The target is killer cell lectin-like receptor subfamily G member 1 (KLRG1): CPDRWMKYGNHCYYFSVEEKDWNSSLEFCLARDSHLLVITDNQEMSLLQVFLSEAFSWIGLRNNSGWRWEDGSPLNFSRISSNSFVQTCGAINKNGLQASSCEVPLHWVCKK

The starting design is an 82-residue minibinder: MRRAVRRFKRRARRALRRGDLGRLHRALRRLLREARAVLEAAGGDDEDEDVKEARSVLEQVKAFLIAFDKESLKEIEEYINN

Predicted structure:
């Protein structure tokens, strides 16, 4: 893995120190030959939550006629806390998934 | 920054009276953008009163917008009435 990236399994993960809005976070990941975190199952989610805190981090999850990962797959292994349909970007912390307003600056996670 | 906060409070009170959470959400996003613009224009001048207020407003609006739940709405009402 590149410097400052964490290796787990066959993947490398970047846990940002900085905060950016969702789109800027995506652009950061794309510029580094990666993508905002797409989580494939509960096992991966539980493991990644070990490295997370109370603070939320953007991931590659959006509500566009349903919650879908940026690779197109549906969110099917977990629930996401959503309090308003206007909050269409997904974030994660040590406790789970949260819908939030895409313009809010948060930490982010890249995966490659 | 003070003018932006006054405009926000006026819009937010109107939205809450109507029960219009979409308008409230848009007003919050607008205030967020205004606060970020002040901070970006300042270039590190942390002693400016307007910069200090923008930083405080930014943190407050972020807190409101993370979940935008019932507790957030209660805190927003407290904010606009002070």
């Amino acid at each position: 893995c590149p410097d400052r990236w964490m290796k787990y399994g066959n993947h490398c993960y970047y846990f940002s120190v900085e905060e950016k809005d969702w789109n800027s976070s995506l652009e950061f990941c794309l510029a580094r030959d990666s993508h905002l975190l797409v989580i494939t199952d509960n096992q991966e989610m539980s493991l990644l939550q070990v490295f997370l805190s109370e603070a939320f981090s953007w991931i590659g999850l959006r509500n566009n006629s349903g919650w879908r990962w940026e690779d197109g797959s549906p969110l099917n292994f977990s629930r996401i806390s959503s309090n308003s349909f206007v909050q269409t970007c997904g974030a994660i912390n040590k406790n789970g998934l949260q819908a939030s307003s895409c313009e809010v600056p948060l930490h982010w996670v890249c995966k490659k | 920054m003070r003018r932006a906060v006054r405009r926000f409070k006026r819009r937010a009170r109107r939205a809450l009276r109507r029960g219009d959470l979409g308008r409230l959400h848009r007003a919050l996003r607008r205030l967020l953008r205004e606060a970020r613009a002040v901070l970006e224009a300042a270039g590190g001048d942390d002693e400016d009163e307007d910069v200090k207020e923008a930083r405080s407003v930014l943190e407050q609006v972020k807190a409101f917008l993370i979940a935008f739940d019932k507790e957030s709405l209660k805190e927003i009402e407290e904010y606009i009435n002070n």

The site of interest on the target includes a short strand, Gln98 to Ser100, and the loops around it: Asn83 to Gln87, Ser101 and Glu103 to Leu106, along with Glu19, Asp21 and Phe56. Every structure and every verdict on binding here is computed, not measured.

Each step mutates the incumbent, the best binder so far. At the outset this is the starting design, which the modelling cannot place reliably on the target.

Step 1. Do phenylalanine in place of Leu65 and glycine in place of Ala67, both in helix 3, make this a better binder?

Prediction: No, a worse one. Neither design has a reliable pose, so contacts cannot explain the decline. Glycine tends to loosen helices, but neither mutation can be singled out.

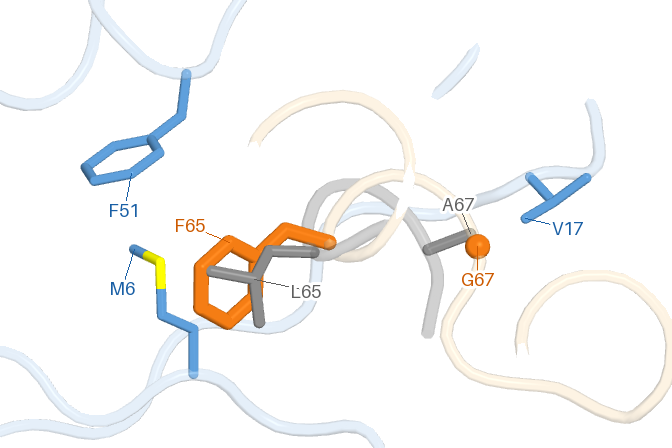
Phe65 and Gly67 with target Met6, Val17 and Phe51, the old binder laid onto the new pose (old side chains gray, new orange, target residues blue). Dashes in these pictures mark polar contacts in a single prediction; the text counts only contacts that most of the models share.

Step 2. Statement: valine in place of Phe68, in the loop after helix 3, would impair recognition of the target. True?

Prediction: True, recognition would be impaired. A small, branched side chain replaces the aromatic ring, and the binder's placement remains uncertain.

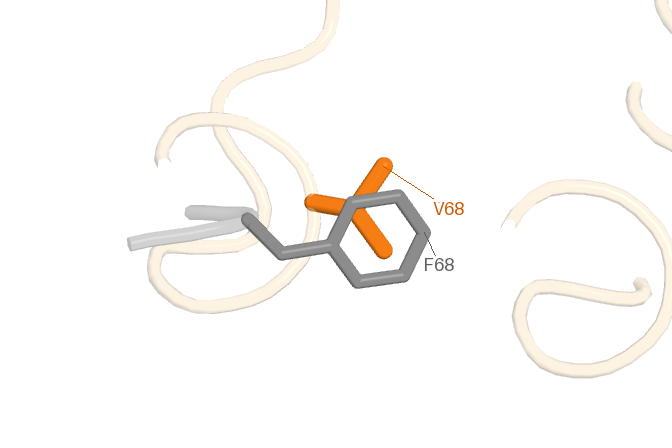
Valine in place of Phe68, the old binder laid onto the new pose, with no target residue near enough to draw.

Step 3. Might glutamine in place of Leu65 make this a weaker binder?

Prediction: Yes, a weaker binder. This puts a polar amide where helix 3 had a hydrophobic side chain, but there is no trustworthy interface from which to read a cause.

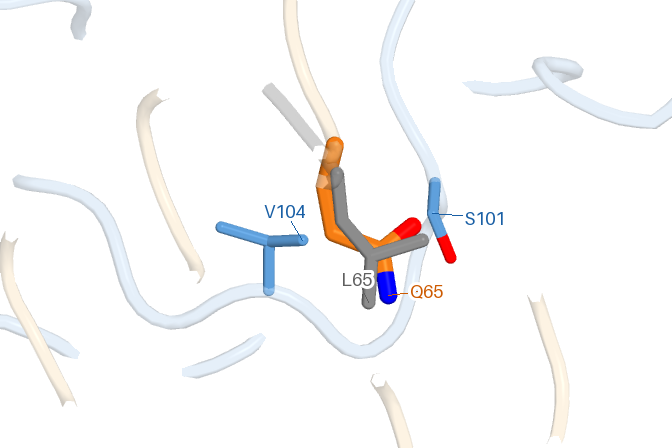
Glutamine in place of Leu65, with target Ser101 and Val104.

Step 4. Do alanine in place of Arg33, in helix 2, and glutamate in place of Lys62, in helix 3, improve the binder?

Prediction: No, they worsen it. Two positive charges go and a negative one arrives. The docking stays unresolved, and either mutation could be responsible.

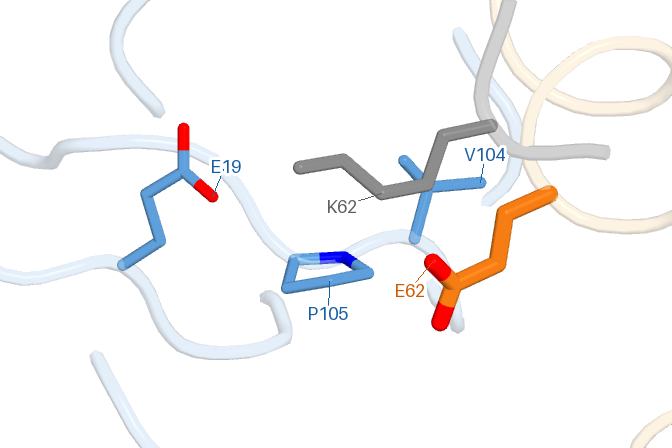
Glutamate in place of Lys62, with target Glu19, Val104 and Pro105.

Step 5. Statement: glutamine in place of Arg33 would impair recognition. True?

Prediction: True, recognition would suffer. Both variants lacking this arginine do worse, hinting that its charge is useful, though neither offers dependable contacts to confirm it.

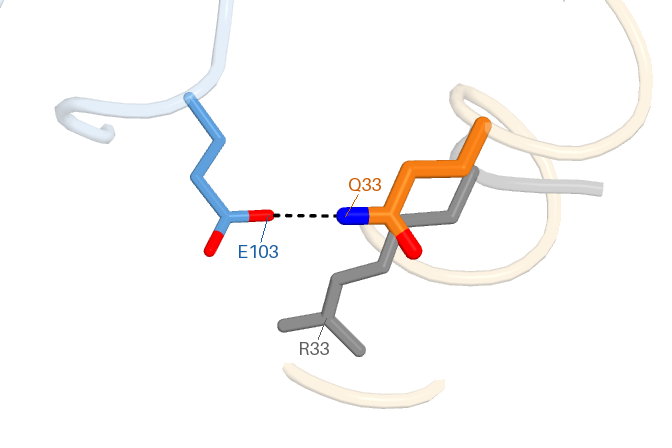
Glutamine in place of Arg33, with target Glu103.

Step 6. Could you tell me whether glutamate in place of the loop residue Asp69 weakens binding?

Prediction: Yes, binding is weaker. The charge is kept and the side chain grows by one carbon. With the pose still in doubt, the reason is unclear.

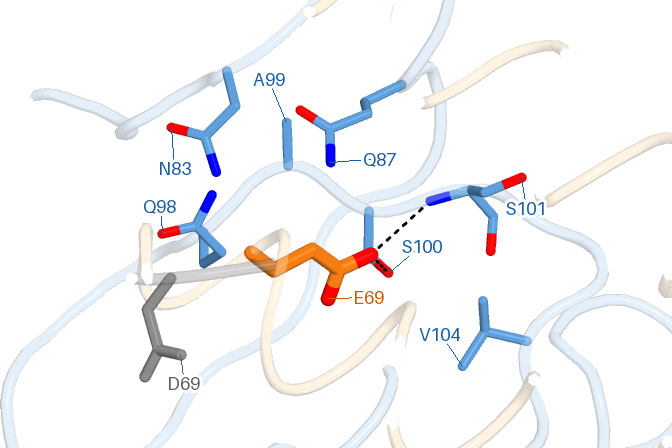
Glutamate in place of Asp69, the old binder laid onto the new pose, with target residues including Asn83, Gln87 and Gln98.

Step 7. Does aspartate in place of Phe68 make this a better binder?

Prediction: No, a worse one. A short, charged side chain does no more than valine to settle the binder on the target, and the starting design remains the incumbent.

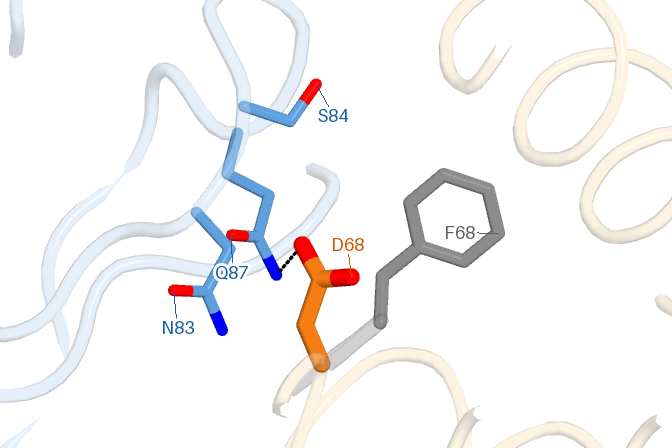
Aspartate in place of Phe68, with target Asn83, Ser84 and Gln87.

Step 8. Statement: methionine in place of Phe68 would impair recognition. True?

Prediction: Not true; recognition would improve greatly, and this design becomes the incumbent. A well-defined pose appears, with Met68 resting against the target's Ser84, Val86 and Gln87. Methionine is hydrophobic, unbranched and flexible, so it may follow this loop's contour in a way that phenylalanine, valine and aspartate cannot.

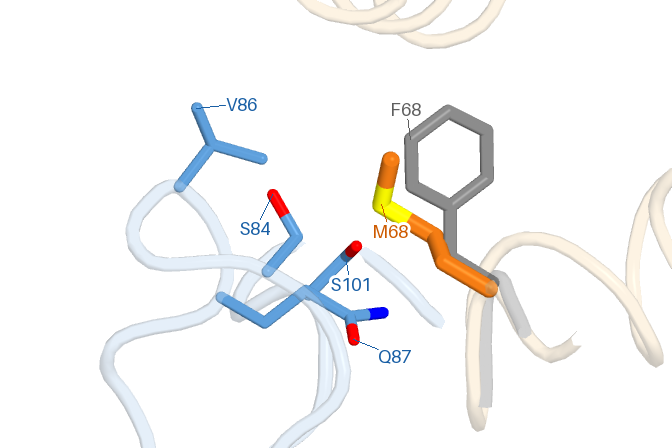
Methionine in place of Phe68, with target Ser84, Val86, Gln87 and Ser101.

Step 9. Might phenylalanine in place of Lys62 make this a weaker binder?

Prediction: Yes, a far weaker binder. In the incumbent, Lys62 forms a salt bridge with the target's Glu19. A neutral ring cannot do that, and the variant has no reliable pose. The charge pair probably helps anchor helix 3, consistent with the decline when glutamate was tried here in step 4.

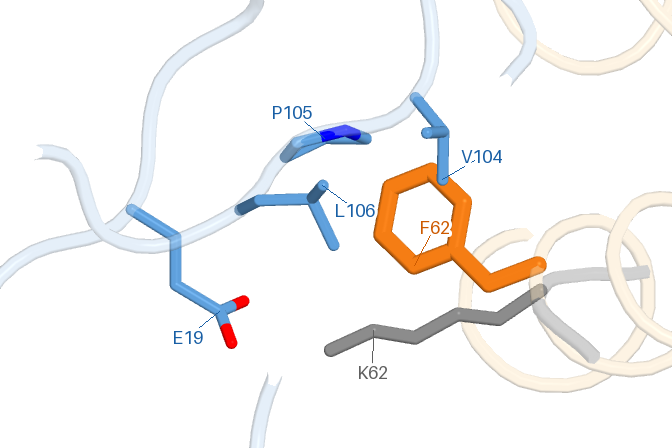
Phenylalanine in place of Lys62, laid onto the earlier design's pose, with target Glu19 and Val104 to Leu106.

Step 10. Does leucine in place of Met68 make this a better binder?

Prediction: No, a much worse one. Methionine's fit against the target's Ser84, Val86 and Gln87 gives way to an uncertain placement. Leucine is similar in size and also hydrophobic, so shape seems to matter: its forked end may not fit where a slender chain does.

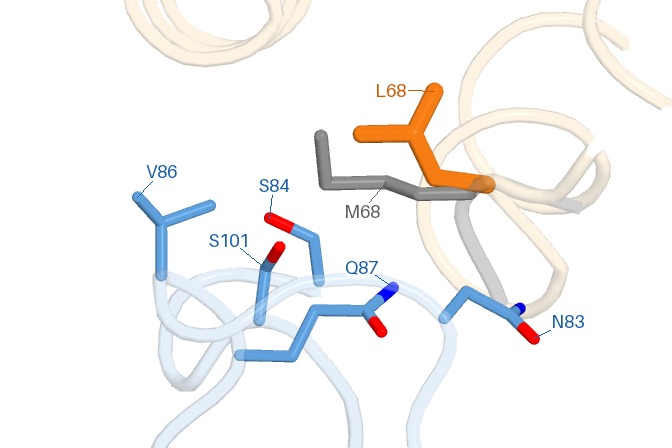
Leucine in place of Met68, with target residues including Ser84, Val86 and Gln87.

Step 11. Statement: valine in place of Ile66, in helix 3, would impair recognition. True?

Prediction: True, recognition would be severely impaired. Ile66 nestles against the target's Phe56, Val104 and Leu106, while its backbone hydrogen-bonds to Gln87 and Ser100. Valine keeps those bonds but, one carbon shorter, reaches only Phe56 of the three. The binder's Lys62 gains contact with Val104, yet this apparently cannot make up for an underfilled hydrophobic patch.

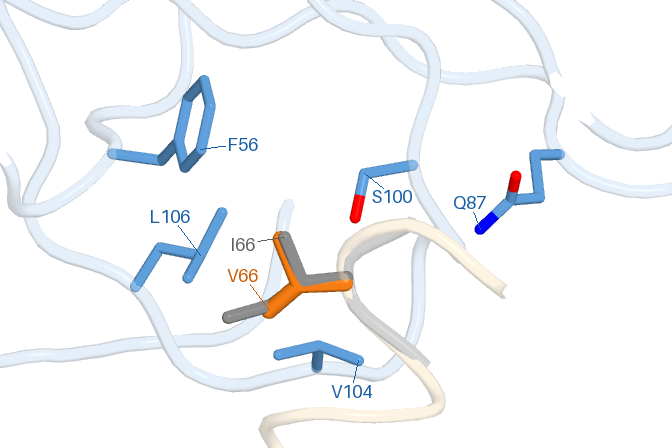
Valine in place of Ile66, with target residues including Phe56, Val104 and Leu106.

Step 12. I wonder whether glutamine in place of Ala67, in helix 3, weakens binding?

Prediction: Yes, by a large margin. Glutamine keeps alanine's backbone hydrogen bond to the target's Asn83, and also touches and hydrogen-bonds to Gln98. The binder's Lys62 gains contact with target Val104 too. These additions do not explain the drop, a reminder that extra contacts need not mean a better design.

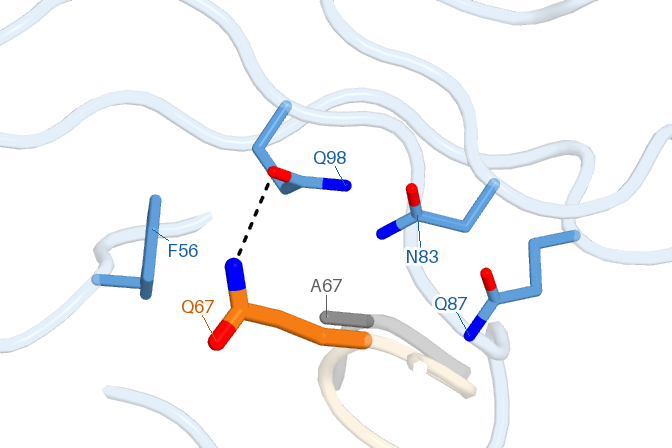
Glutamine in place of Ala67, with target Phe56, Asn83, Gln87 and Gln98.

Step 13. Does isoleucine in place of Leu65 make this a better binder?

Prediction: No, a far worse one. Leu65 lies against the target's Ser101 and Val104, and its backbone hydrogen-bonds to Gln87 and Ser101, including a backbone-to-backbone bond with the serine. With isoleucine the pose becomes unreliable. Since phenylalanine and glutamine also appear in poorer designs, this position may need both leucine's shape and its hydrophobicity.

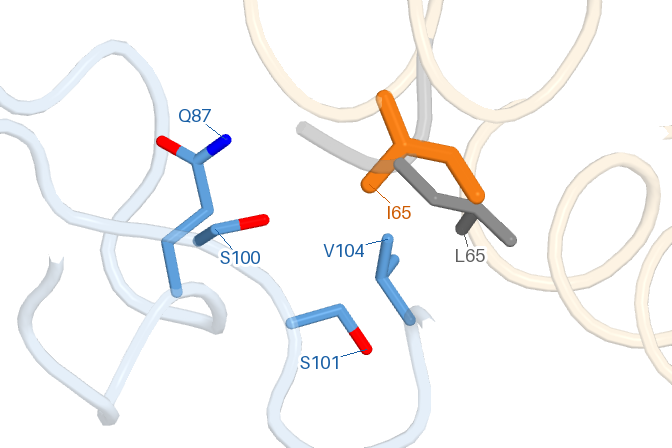
Isoleucine in place of Leu65, with target Gln87, Ser100, Ser101 and Val104.

Step 14. Statement: leucine in place of Phe64 and lysine in place of Ala67, both in helix 3, would impair recognition. True?

Prediction: True, and greatly so. Phe64 only grazes the target's Gln87, and Ala67 bonds to Asn83 through its backbone. The double mutant has no settled pose. A lost aromatic ring or an added charge could be the cause, and this step cannot separate them.

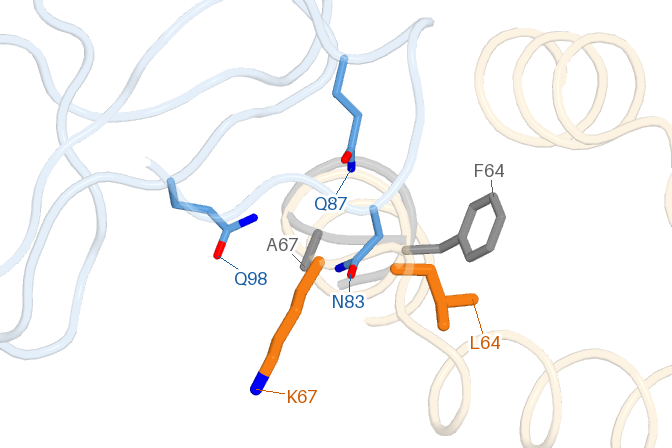
Leu64 and Lys67, with target Asn83, Gln87 and Gln98.

Step 15. Might leucine in place of Asp69 make this a weaker binder?

Prediction: Yes, a much weaker binder. Asp69 merely brushes the target's Asn83, yet with leucine the docking becomes doubtful. So slight a contact explains little. Aspartate may instead help shape the binder's own loop, which would also fit glutamate's poorer showing.

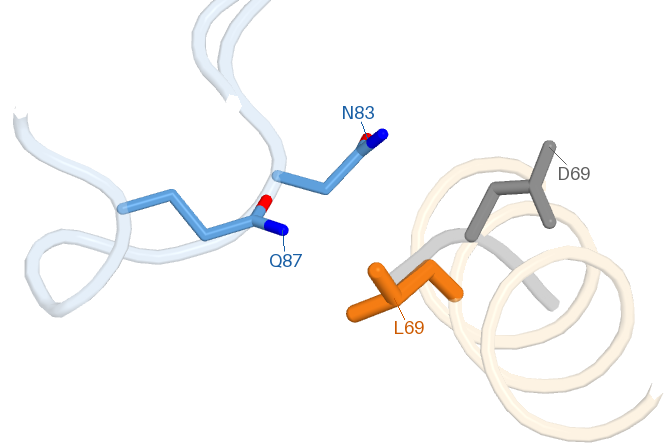
Leucine in place of Asp69, laid onto the earlier design's pose, with target Asn83 and Gln87.

Step 16. Do threonine in place of Leu65 and histidine in place of Asp69 improve the binder?

Prediction: No, they make it far worse. No reliable pose remains to support Leu65's former packing and backbone bonds around the target's Ser101, or Asp69's light touch on Asn83. Both positions have proved sensitive alone, so either mutation could account for this. The step 8 design remains the incumbent.

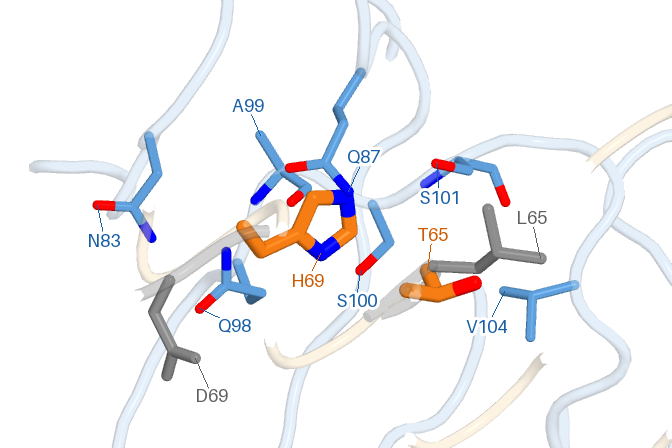
Thr65 and His69, laid onto the earlier design's pose, with target residues including Asn83, Gln87, Ser101 and Val104.

Step 17. Statement: arginine in place of Gly22, in helix 2, and tyrosine in place of Ala67 would impair recognition. True?

Prediction: Not true; recognition would improve, and both mutations are carried forward. Gly22 has no consistent contact, whereas arginine reaches the target's Val86. Tyr67 keeps the backbone bond to Asn83 and leans on the target's Phe56 and Gln98. Its ring may suit Phe56 better than glutamine or lysine would, but the gain can only be assigned to the pair of mutations.

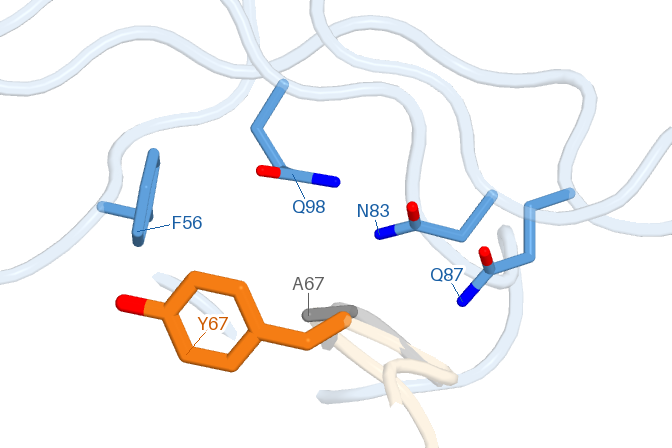
Tyrosine in place of Ala67, with target Phe56, Asn83, Gln87 and Gln98.

Step 18. Could you tell me whether isoleucine in place of Leu21, in helix 2, weakens binding?

Prediction: Not weaker; stronger, in fact, and this becomes the incumbent. Leu21 makes no lasting contact, but isoleucine sits against the target's hydrophobic Phe85 and Val86. Elsewhere, the binder's Arg33 gains a salt bridge with target Glu103, Arg36 meets Pro105 and Lys62 meets Val104. Leu65 loses its backbone bond to target Gln87, and Tyr67 its contact with Gln98. The different branching may seat helix 2 more snugly along the target.

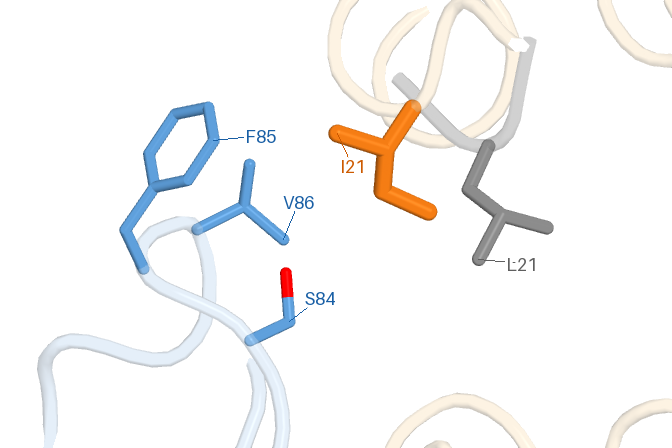
Isoleucine in place of Leu21, with target Ser84, Phe85 and Val86.

Step 19. Does glutamate in place of Ile21 make this a better binder?

Prediction: No, a worse one. Glutamate trades the packing on the target's Phe85 and Val86 for a hydrogen bond to Ser84. The binder's Leu65 gains backbone bonds to target Gln87 and Ser101, and Tyr67 touches Gln98 again. However, Arg36 leaves Pro105, Lys62 leaves Val104, and Tyr67 loses a backbone bond to Gln87. Covering the two hydrophobic residues appears to be worth more than the new polar bonds.

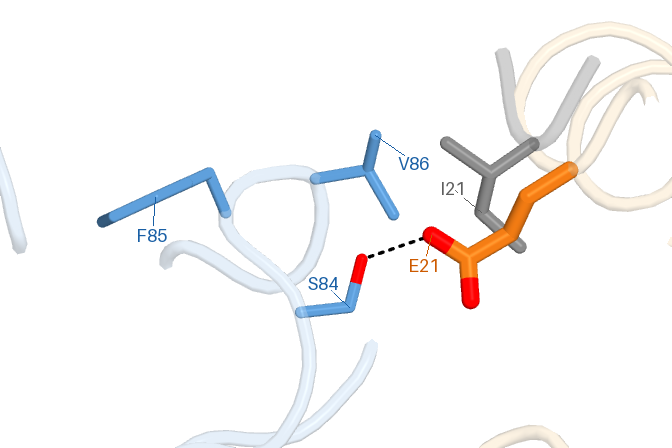
Glutamate in place of Ile21, with target Ser84, Phe85 and Val86.

The best design overall comes from step 18. It carries Ile21, Arg22, Tyr67 and Met68, has a confidently modelled interface, and is predicted to bind far better than the start.

Its sequence is: MRRAVRRFKRRARRALRRGDIRRLHRALRRLLREARAVLEAAGGDDEDEDVKEARSVLEQVKAFLIYMDKESLKEIEEYINN

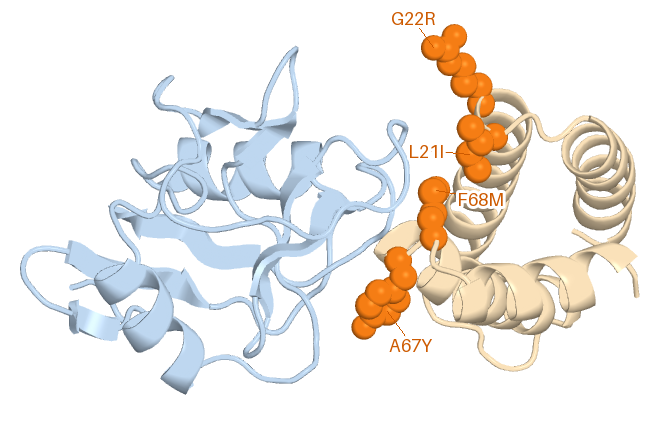
The final complex, with the target pale blue, the binder pale orange and side chains that differ from the start as orange spheres.

What does this target want from a binder? The predictions favor a closely fitted hydrophobic stretch where helix 3 ends. Leu65 lies on the target's Ser101 and Val104, Ile66 fills the patch formed by Phe56, Val104 and Leu106, and flexible Met68 follows Ser84, Val86 and Gln87. Tyr67 adds a ring against target Phe56, though it was introduced only together with Arg22. The backbone of binder residues 65 to 67 hydrogen-bonds to the target's Asn83, Gln87, Ser100 and Ser101.

On helix 2, the predictions favor hydrophobic Ile21 over the target's Phe85 and Val86, with Arg22 also resting on Phe85. The binder's His25 meets Val86 and hydrogen-bonds to Ser101, Arg29 and Leu32 lie against Glu103, and Leu32 also touches Pro105, though these three binder positions were never varied. Positive side chains answer the target's acidic ones: Lys62 pairs with Glu19, Arg33 with Glu103 and Arg36 with Asp21.

The predictions argue against removing the charge at binder position 33 or 62, shortening Ile66, or putting glutamate at 21 or glutamine at 67. They also disfavor every tested replacement of Leu65, Met68 and Asp69, even the close chemical relatives.